The starting design is an antibody Fv modelled against an immunoglobulin-like domain-containing protein from Brochothrix thermosphacta. Its binding, like every structure and outcome here, is inferred by computation and has not been observed.

Target: MSTKRPEPPTIKPNPFYENKTGINGKYTGEINHAIAFLNNSAKAKGGTFSNGNFFYYIGSGVTINDKLEIQGYDINSQPVTEKINIEILKATTEEE

Starting design: VH: EVQLVESGGGVVQPGGSLRLSCAASGFTSDLGRMSWIRQAPGKGLEWVSGIGRRGNKTYYRDSVKGRFTISRDNSRKTLYLQMNSLRAEDTAVYYCAREDLKYYDSFGLAYWGQGTTVTVSS VL: DIVMTQTPLSLPVTPGEPASISCRSNQDLDDPIYPMSLEWYLQKPGQSPRLLIYKIFLRSSGVPDRFSGSGAGTDFTLRISRVEAEDVGVYYCMQSLKRPYTFGQGTKVDIK

Folding the sequences together gives this model.
Amino acid sequence: MSTKRPEPPTIKPNPFYENKTGINGKYTGEINHAIAFLNNSAKAKGGTFSNGNFFYYIGSGVTINDKLEIQGYDINSQPVTEKINIEILKATTEEE
Amino acid sequence: EVQLVESGGGVVQPGGSLRLSCAASGFTSDLGRMSWIRQAPGKGLEWVSGIGRRGNKTYYRDSVKGRFTISRDNSRKTLYLQMNSLRAEDTAVYYCAREDLKYYDSFGLAYWGQGTTVTVSS
Amino acid sequence: DIVMTQTPLSLPVTPGEPASISCRSNQDLDDPIYPMSLEWYLQKPGQSPRLLIYKIFLRSSGVPDRFSGSGAGTDFTLRISRVEAEDVGVYYCMQSLKRPYTFGQGTKVDIK
Repeated sequence: MSTKRPEPPTIKPNPFYENKTGINGKYTGEINHAIAFLNNSAKAKGGTFSNGNFFYYIGSGVTINDKLEIQGYDINSQPVTEKINIEILKATTEEE
Repeated sequence: EVQLVESGGGVVQPGGSLRLSCAASGFTSDLGRMSWIRQAPGKGLEWVSGIGRRGNKTYYRDSVKGRFTISRDNSRKTLYLQMNSLRAEDTAVYYCAREDLKYYDSFGLAYWGQGTTVTVSS
Repeated sequence: DIVMTQTPLSLPVTPGEPASISCRSNQDLDDPIYPMSLEWYLQKPGQSPRLLIYKIFLRSSGVPDRFSGSGAGTDFTLRISRVEAEDVGVYYCMQSLKRPYTFGQGTKVDIK
């Protein structure tokens, strides 16, 4: 008997500009919250996931030289995605 | 207490000029991006003009380009809208608004003044 | 310019019941630099507008959790899970992706 399991959840962050305080992107499947990892150090449990979009507040202090990752978790706090590397781009200058 | 207060509205004939001011108080940092939004009597909201943090980038809806000039004085924490060649359709309450600076991204117009009324009539 | 279209324009509601307002843009609001540039505002009678929702689904400070936003691309929705009498007023969506910023026409929410 073939039993098709639902596709695993995915999390796809946009590139992160140095000087931003939020990680944004797309997701699929059931994700309850996320944890970001800054230089392998876990940050606070957080993130809002709605209708294919997510936002995670990381706070200030992320620089171009850092390693930034994010991972999605289910309601039981079990990881449901791999740790996903987030590309950090040079700070957005005040365009205005 | 964080506050935005508009002033400078009044009654003017078509072709006339007015200068609106928006004074900000209670903010401990720069004001960030600011905008003017208007609302004609009985009508919806209409974004009119915006200005960047430093005042070097300005933006206008097409119907006011060339007639209105947005500017700011960051040392006085004040936003301005110079309105020239006024027309009847410019009659509205004019609000100033400011984006929330808690996050470096754009997070919508979190602070609004109470508005100042501009009436353009013959 | 990006055109924002709201439906319905008038929404009579019964207190305690849910309400929904739709907002549609004529251009995709997805953007890798300024994602989720869609907000909802409420203007209560005689008052200035107040930010309710930003980034499609995040509630502004002090906004009750009965308000929620959803959507993606060109189609967005504001939901009120249980309407209360103080929720009357005109609701506007606005895109903040490209200048000029543009509002929907407004949805007047009133008690039946």

H: and L: mark heavy- and light-chain residues, and unprefixed residues belong to the target. Numbering runs sequentially along each chain, not by an antibody scheme.

The heavy chain meets the target's acidic tail, where H:R33 forms a salt bridge with E95 and CDR-H2 lies against E96. CDR-H3 touches the loop at N19 and K20 and reaches F55. In the light chain, CDR-L1 runs past Y17, N24 and K26, while CDR-L2 covers strand residues from T48 to F55. Each candidate is compared with its parent, the best design up to that point.

## Candidate 1: H:G52->R

H:G52->R is worth a look because it improves predicted binding. The CDR-H2 glycine only grazes E96, whereas arginine lies along E94 and E96 and hydrogen-bonds to the E94 backbone. H:R54 also gains a salt bridge with E96, and H:Y104 a contact with it. A long, positive side chain plausibly suits this run of glutamates. The mutation is carried forward.

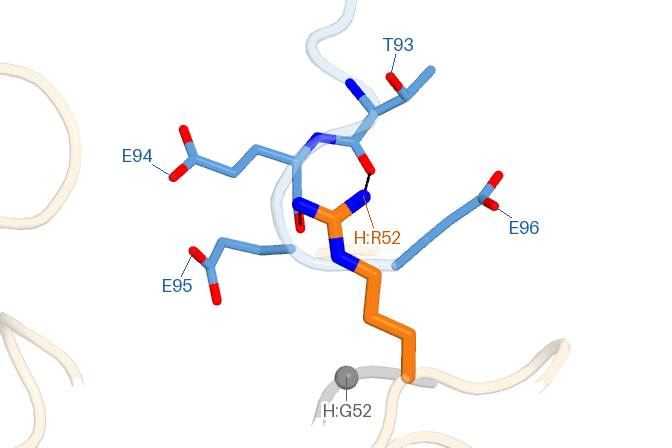
H:G52->R beside target T93 to E96, with the old side chain gray, the new one orange and target residues blue. Dashes in these pictures mark polar contacts in a single prediction; the text counts only contacts that most of the models share.

## Candidate 2: L:Y101->W

Upon L:Y101->W, the complex is predicted to form less readily. Neither ring holds a steady target contact from this CDR-L3 position, but the salt bridge between H:R54 and E96 disappears. The cost may be indirect, with the larger ring disturbing nearby loops. Tyrosine stays.

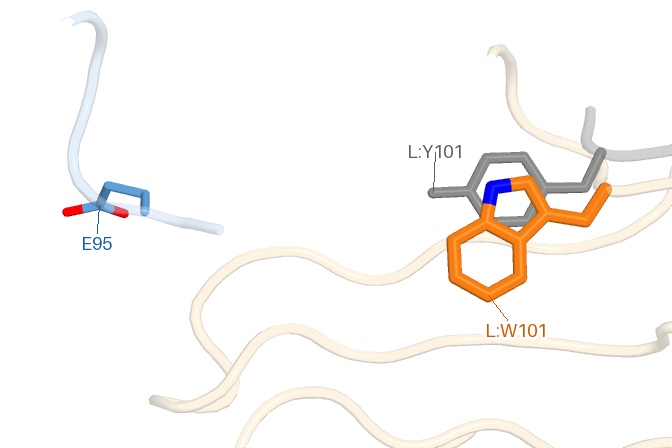
L:Y101->W with target E95.

## Candidate 3: H:R53->D

Against the target, the H:R53->D form is predicted to perform far worse than the parent. This CDR-H2 arginine rests against E96 and forms a salt bridge with it. With aspartate, the binder cannot be placed reliably. Repulsion from the acidic tail is a likely cause, and arginine is retained.

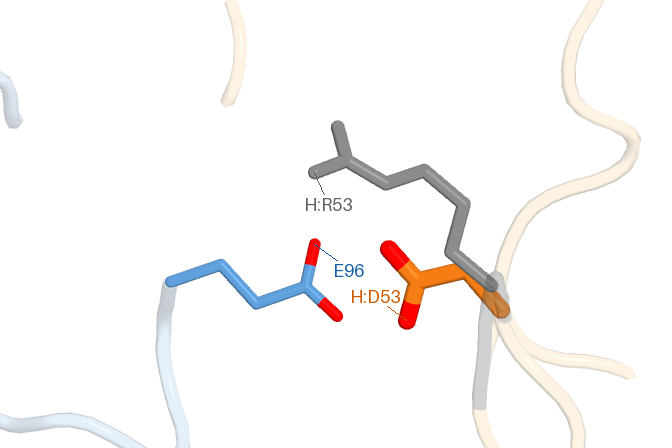
H:R53->D with target E96.

## Candidate 4: L:D30->F

Carrying L:D30->F, the binder is expected to interact far more weakly than the parent. The CDR-L1 aspartate, salt-bridged to K26 in the starting design, only brushes it in the parent. Phenylalanine leaves the binding arrangement uncertain. So faint a contact hardly explains the drop, though charge or loop shape may matter. Aspartate stays.

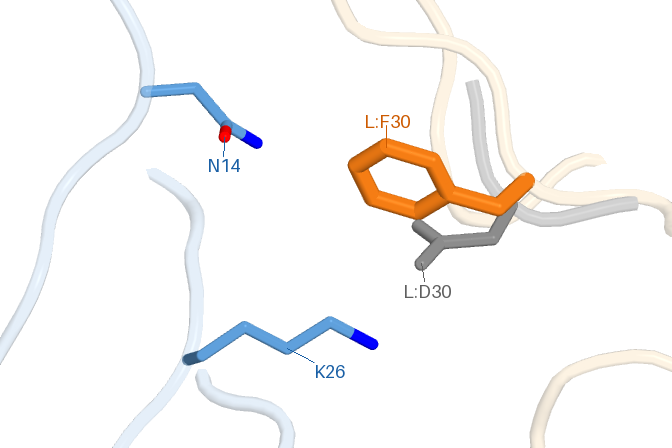
L:D30->F near target N14 and K26, with the variant overlaid on the parent's pose.

## Candidate 5: L:Y34->N

With L:Y34->N installed, the design is predicted to be a superior binder. The CDR-L1 tyrosine leans on K20 and E95, while the smaller asparagine hydrogen-bonds to K20. Although L:I33 loses its backbone hydrogen bond to K20, a compact polar group seems to suit these charged surroundings better than a ring. This candidate becomes the parent.

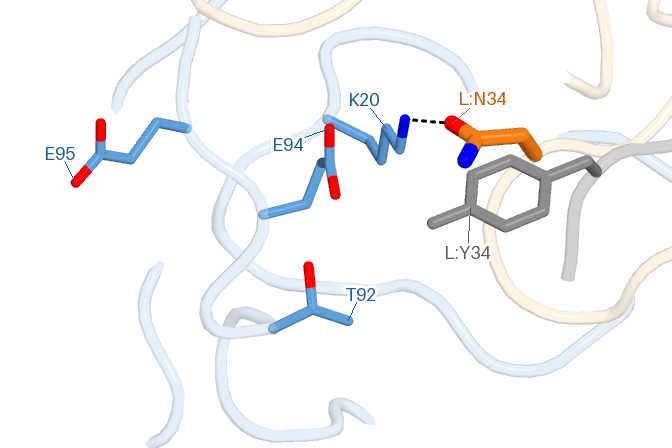
L:Y34->N among target K20, T92, E94 and E95.

## Candidate 6: L:F57->Y

L:F57->Y deserves a look because it greatly impairs predicted binding. The CDR-L2 phenylalanine spreads across T48, S50, N53, F54 and F55. Tyrosine sits differently, touching G47 and T48 and hydrogen-bonding to the backbones of target G47 and Y57. L:P35 also replaces L:M36 against N24. The new hydrogen bonds apparently cannot repay the lost packing, so phenylalanine stays.

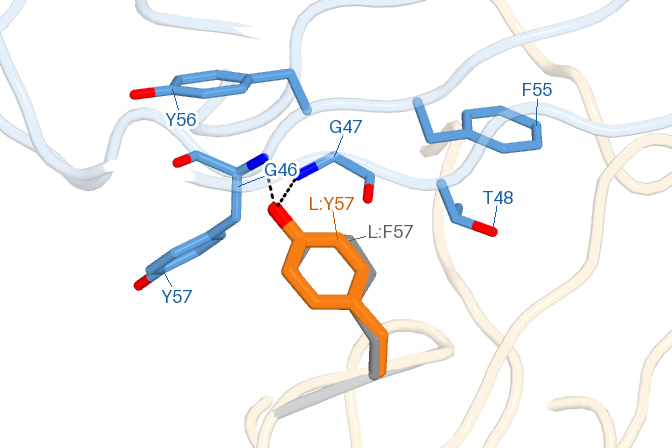
L:F57->Y near target G47, T48, F55 and Y57, with the parent overlaid on the new pose.

## Candidate 7: L:I33->E

Upon L:I33->E, the modelled complex forms more readily. In CDR-L1, isoleucine contacts Y17 and T92. Glutamate keeps Y17, adds A91 and hydrogen-bonds to the T92 backbone. Elsewhere, H:R52 picks up contact with E96, and the H:Y104 backbone gains hydrogen bonds with N19 and K20. Glutamate probably helps by packing with its stem while its tip accepts a hydrogen bond. It is carried forward.

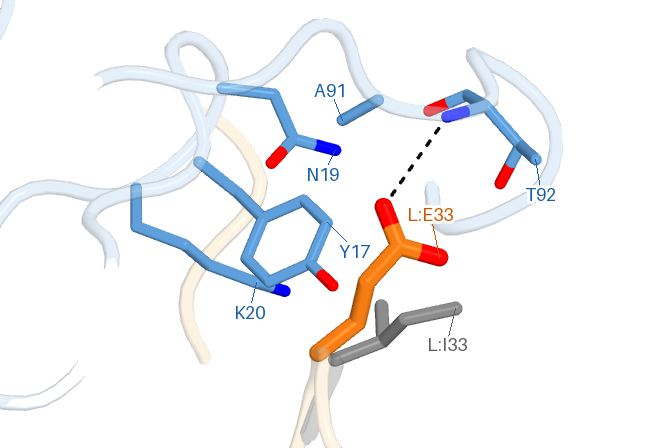
L:I33->E among target Y17, N19, K20, A91 and T92.

## Candidate 8: L:F57->T

The L:F57->T form performs far worse than the parent in the prediction. Of the patch that phenylalanine covers, threonine reaches only S50, and L:M36 loses N24. Contacts shuffle along the acidic tail and L:D30 regains its salt bridge with K26, without making up the loss. Threonine is probably too small to span these strands, and it is dropped.

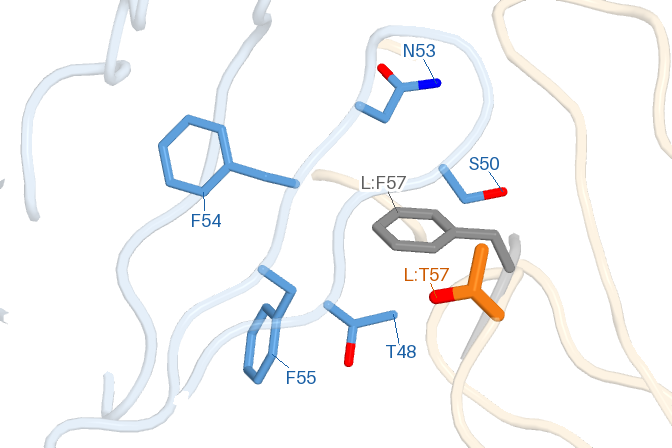
L:F57->T against target T48, S50, N53, F54 and F55.

## Candidate 9: L:E33->W

Carrying L:E33->W, the binder makes a weaker predicted interaction than the parent. Tryptophan still meets Y17 and gains a backbone hydrogen bond to K20, but gives up A91 and the bond to T92. H:Y104 also loses its backbone pairing with N19. As with isoleucine, hydrophobic bulk seems less useful here than a polar tip, so glutamate stays.

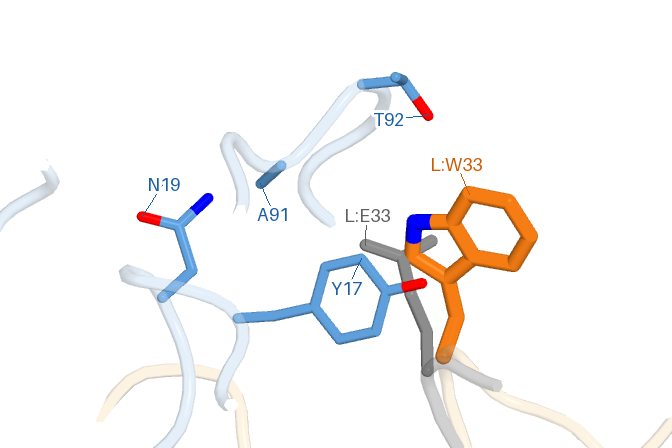
L:E33->W near target Y17, N19, A91 and T92.

## Candidate 10: H:Y104->F

With H:Y104->F in place, the design is expected to be an equivalent binder. This CDR-H3 residue keeps its backbone hydrogen bonds with N19 and K20 and still lies against N19, E95 and E96, now touching E94 too. The hydroxyl appears dispensable, with ring and backbone doing the work. The parent keeps tyrosine.

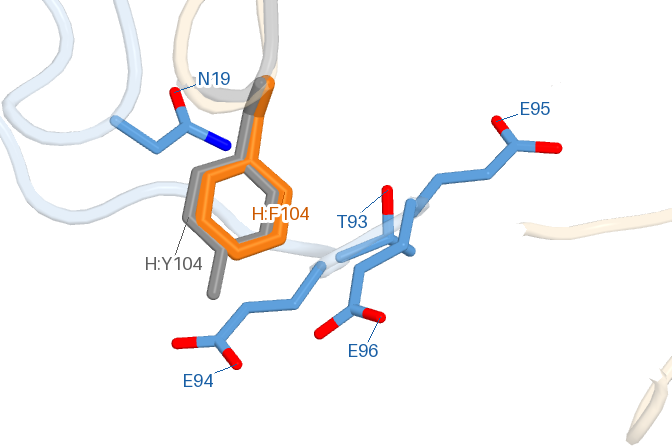
H:Y104->F beside target N19 and T93 to E96.

## Candidate 11: L:F57->E

L:F57->E merits a look because it sharply impairs predicted binding. Phenylalanine's broad contact from T48 to F55 gives way to a complex with no dependable arrangement. The patch is uncharged and partly aromatic, so a carboxylate would probably shed water without finding a charged partner. Phenylalanine remains.

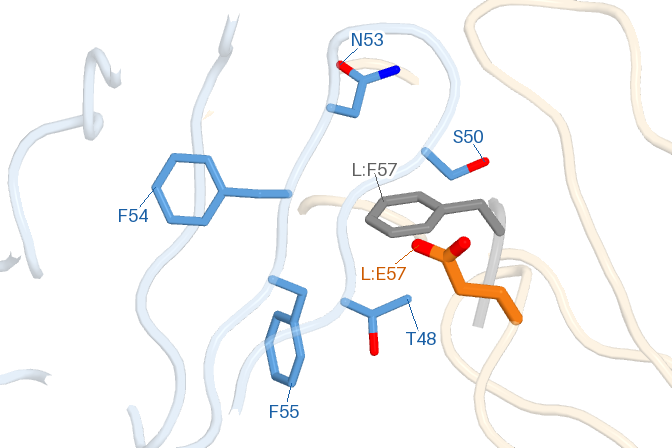
L:F57->E with target T48, S50, N53, F54 and F55.

## Candidate 12: L:P32->K

Upon L:P32->K, the complex is predicted to form about as readily as before. Proline and lysine both just skim Y17, suggesting that this CDR-L1 position lies at the rim, where a charge can stay in water. The parent is unchanged.

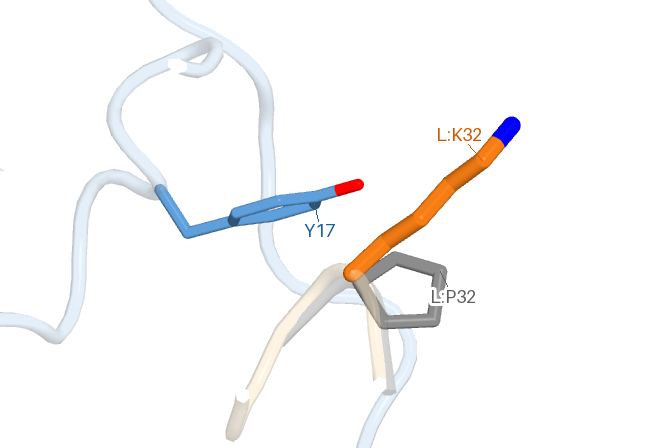
L:P32->K beside target Y17.

## Candidate 13: H:D105->S

Against the target, the H:D105->S form is expected to do far worse than the parent. The CDR-H3 aspartate nestles against K20 and T21 and hydrogen-bonds to T21, including its backbone. Serine keeps only a glancing touch on K20. H:K102 also loses target Y57, and H:Y103 loses N19 and S60. The carboxylate seems to anchor much of the loop, and it is retained.

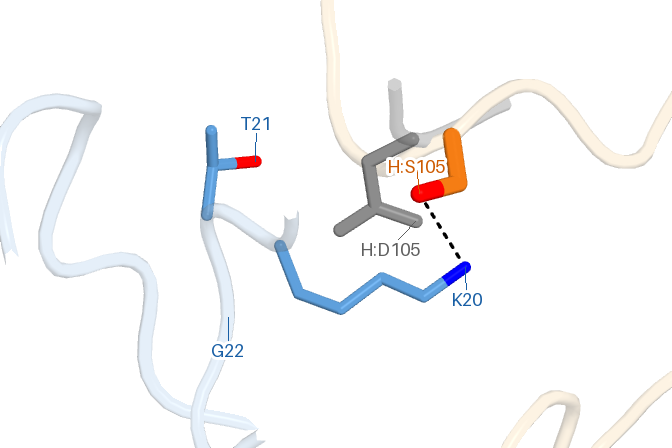
H:D105->S at target K20, T21 and G22.

## Candidate 14: L:F57->Y

Carrying L:F57->Y, now alongside L:E33, the binder has a weaker predicted interaction than the parent. This time tyrosine keeps S50 and N53 and hydrogen-bonds to the F54 backbone, but loses T48 and F55. The backbone pairing of H:Y104 with N19 also goes. In both settings, accommodating the hydroxyl seems to pull the ring off part of its patch. Phenylalanine is kept.

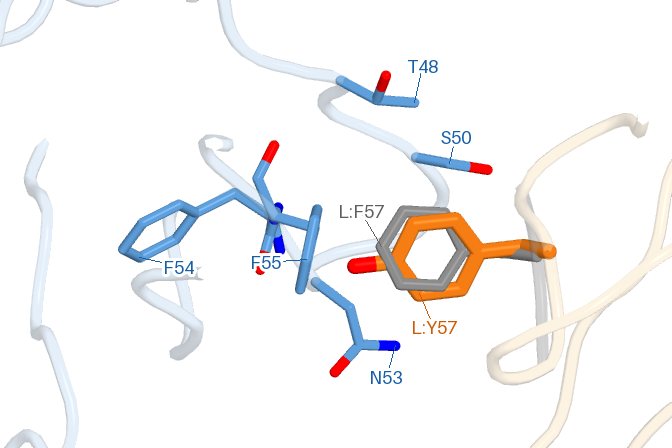
L:F57->Y against target T48, S50, N53, F54 and F55.

## Candidate 15: H:F107->P

With H:F107->P installed, the design is predicted to be an inferior binder. The CDR-H3 phenylalanine rests on target F55 and Y57, whereas proline makes no lasting contact. H:K102 loses Y57, H:Y103 loses N19, and H:Y104 loses its backbone pairing with N19, although L:E33 gains a backbone hydrogen bond to K20. Proline removes aromatic packing and may also distort the loop, so it is discarded.

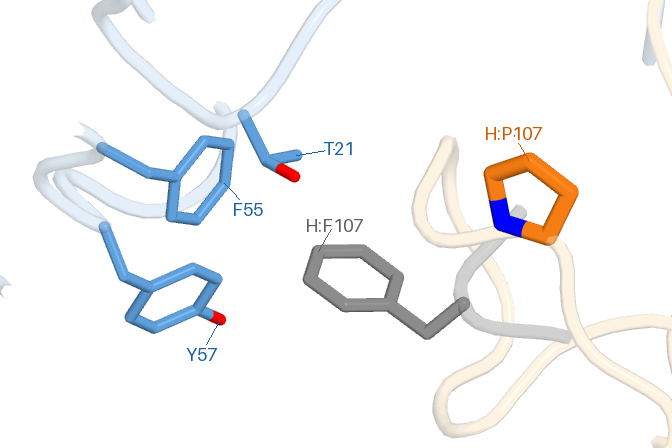
H:F107->P near target T21, F55 and Y57.

## Candidate 16: L:L58->K

L:L58->K is worth examining because it severely impairs predicted binding. The CDR-L2 leucine fits against T48 and F55, and with lysine no trustworthy placement emerges. The likely trouble is a charge pushed onto a surface that suits a nonpolar partner. Leucine stays.

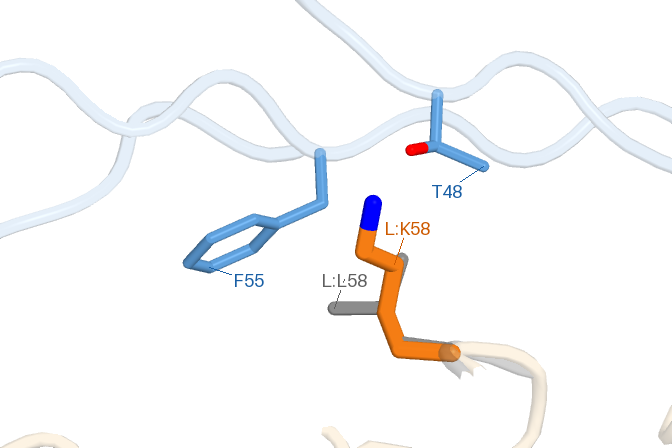
L:L58->K near target T48 and F55, with the variant overlaid on the parent's pose.

## Candidate 17: L:P32->L

Upon L:P32->L, the modelled complex forms about as readily as the parent's. Leucine, like proline and lysine, makes only passing contact with Y17, so the position seems to contribute little with any of them. Proline is kept.

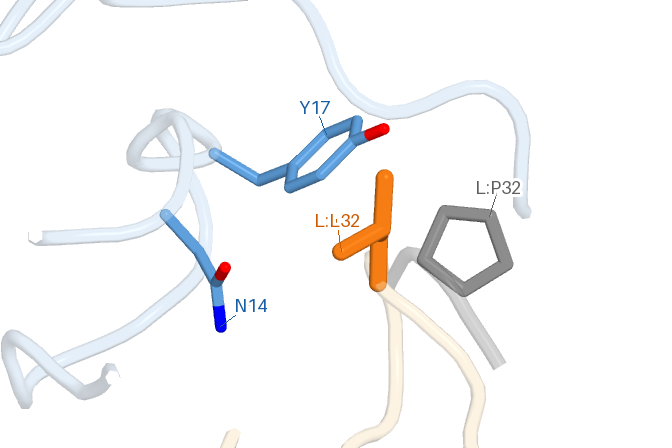
L:P32->L near target N14 and Y17.

## The resulting design

The best design overall is candidate 7, which combines H:G52->R, L:Y34->N and L:I33->E. It is predicted to bind far better than the starting design, and its interface is modelled with confidence.

Final design: VH: EVQLVESGGGVVQPGGSLRLSCAASGFTSDLGRMSWIRQAPGKGLEWVSGIRRRGNKTYYRDSVKGRFTISRDNSRKTLYLQMNSLRAEDTAVYYCAREDLKYYDSFGLAYWGQGTTVTVSS VL: DIVMTQTPLSLPVTPGEPASISCRSNQDLDDPENPMSLEWYLQKPGQSPRLLIYKIFLRSSGVPDRFSGSGAGTDFTLRISRVEAEDVGVYYCMQSLKRPYTFGQGTKVDIK

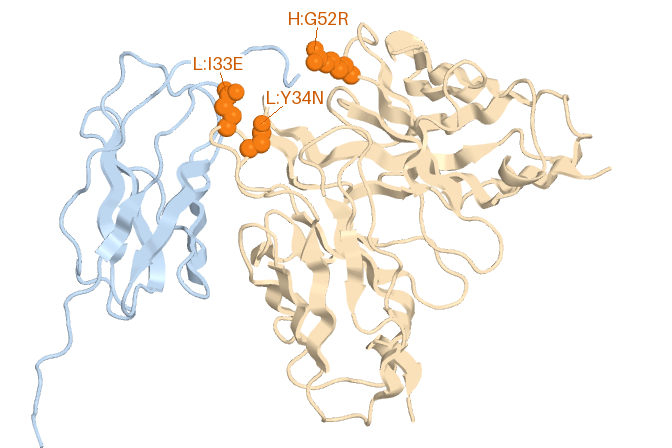
The whole final complex, with the target pale blue, the binder pale orange and side chains that differ from the start as orange spheres.

## What this target wants

At the acidic tail, E94 to E96, the predictions favor long, positive side chains. H:R52 and H:R53 lie against it, and H:R54 forms a salt bridge with E96. Avoid an acidic residue at H:53.

Around the loop from Y17 to T21 and the neighboring A91 and T92, they favor well-placed hydrogen bonding: aspartate at H:105, asparagine at L:34 and glutamate at L:33. Shortening H:D105 to serine is costly, and hydrophobic bulk fares worse at L:33 and L:34. Either tyrosine or phenylalanine serves at H:104.

On the strands around F55, they favor nonpolar packing from L:F57, L:L58 and H:F107. L:57 is especially exacting, with tyrosine, threonine and glutamate all falling short. Avoid charge at L:57 and L:58, and proline at H:107.

At the edges, L:32 tolerates lysine or leucine, but sparse contact does not guarantee freedom. The predictions favor keeping L:D30 and L:Y101 over the bulkier aromatic replacements tried there.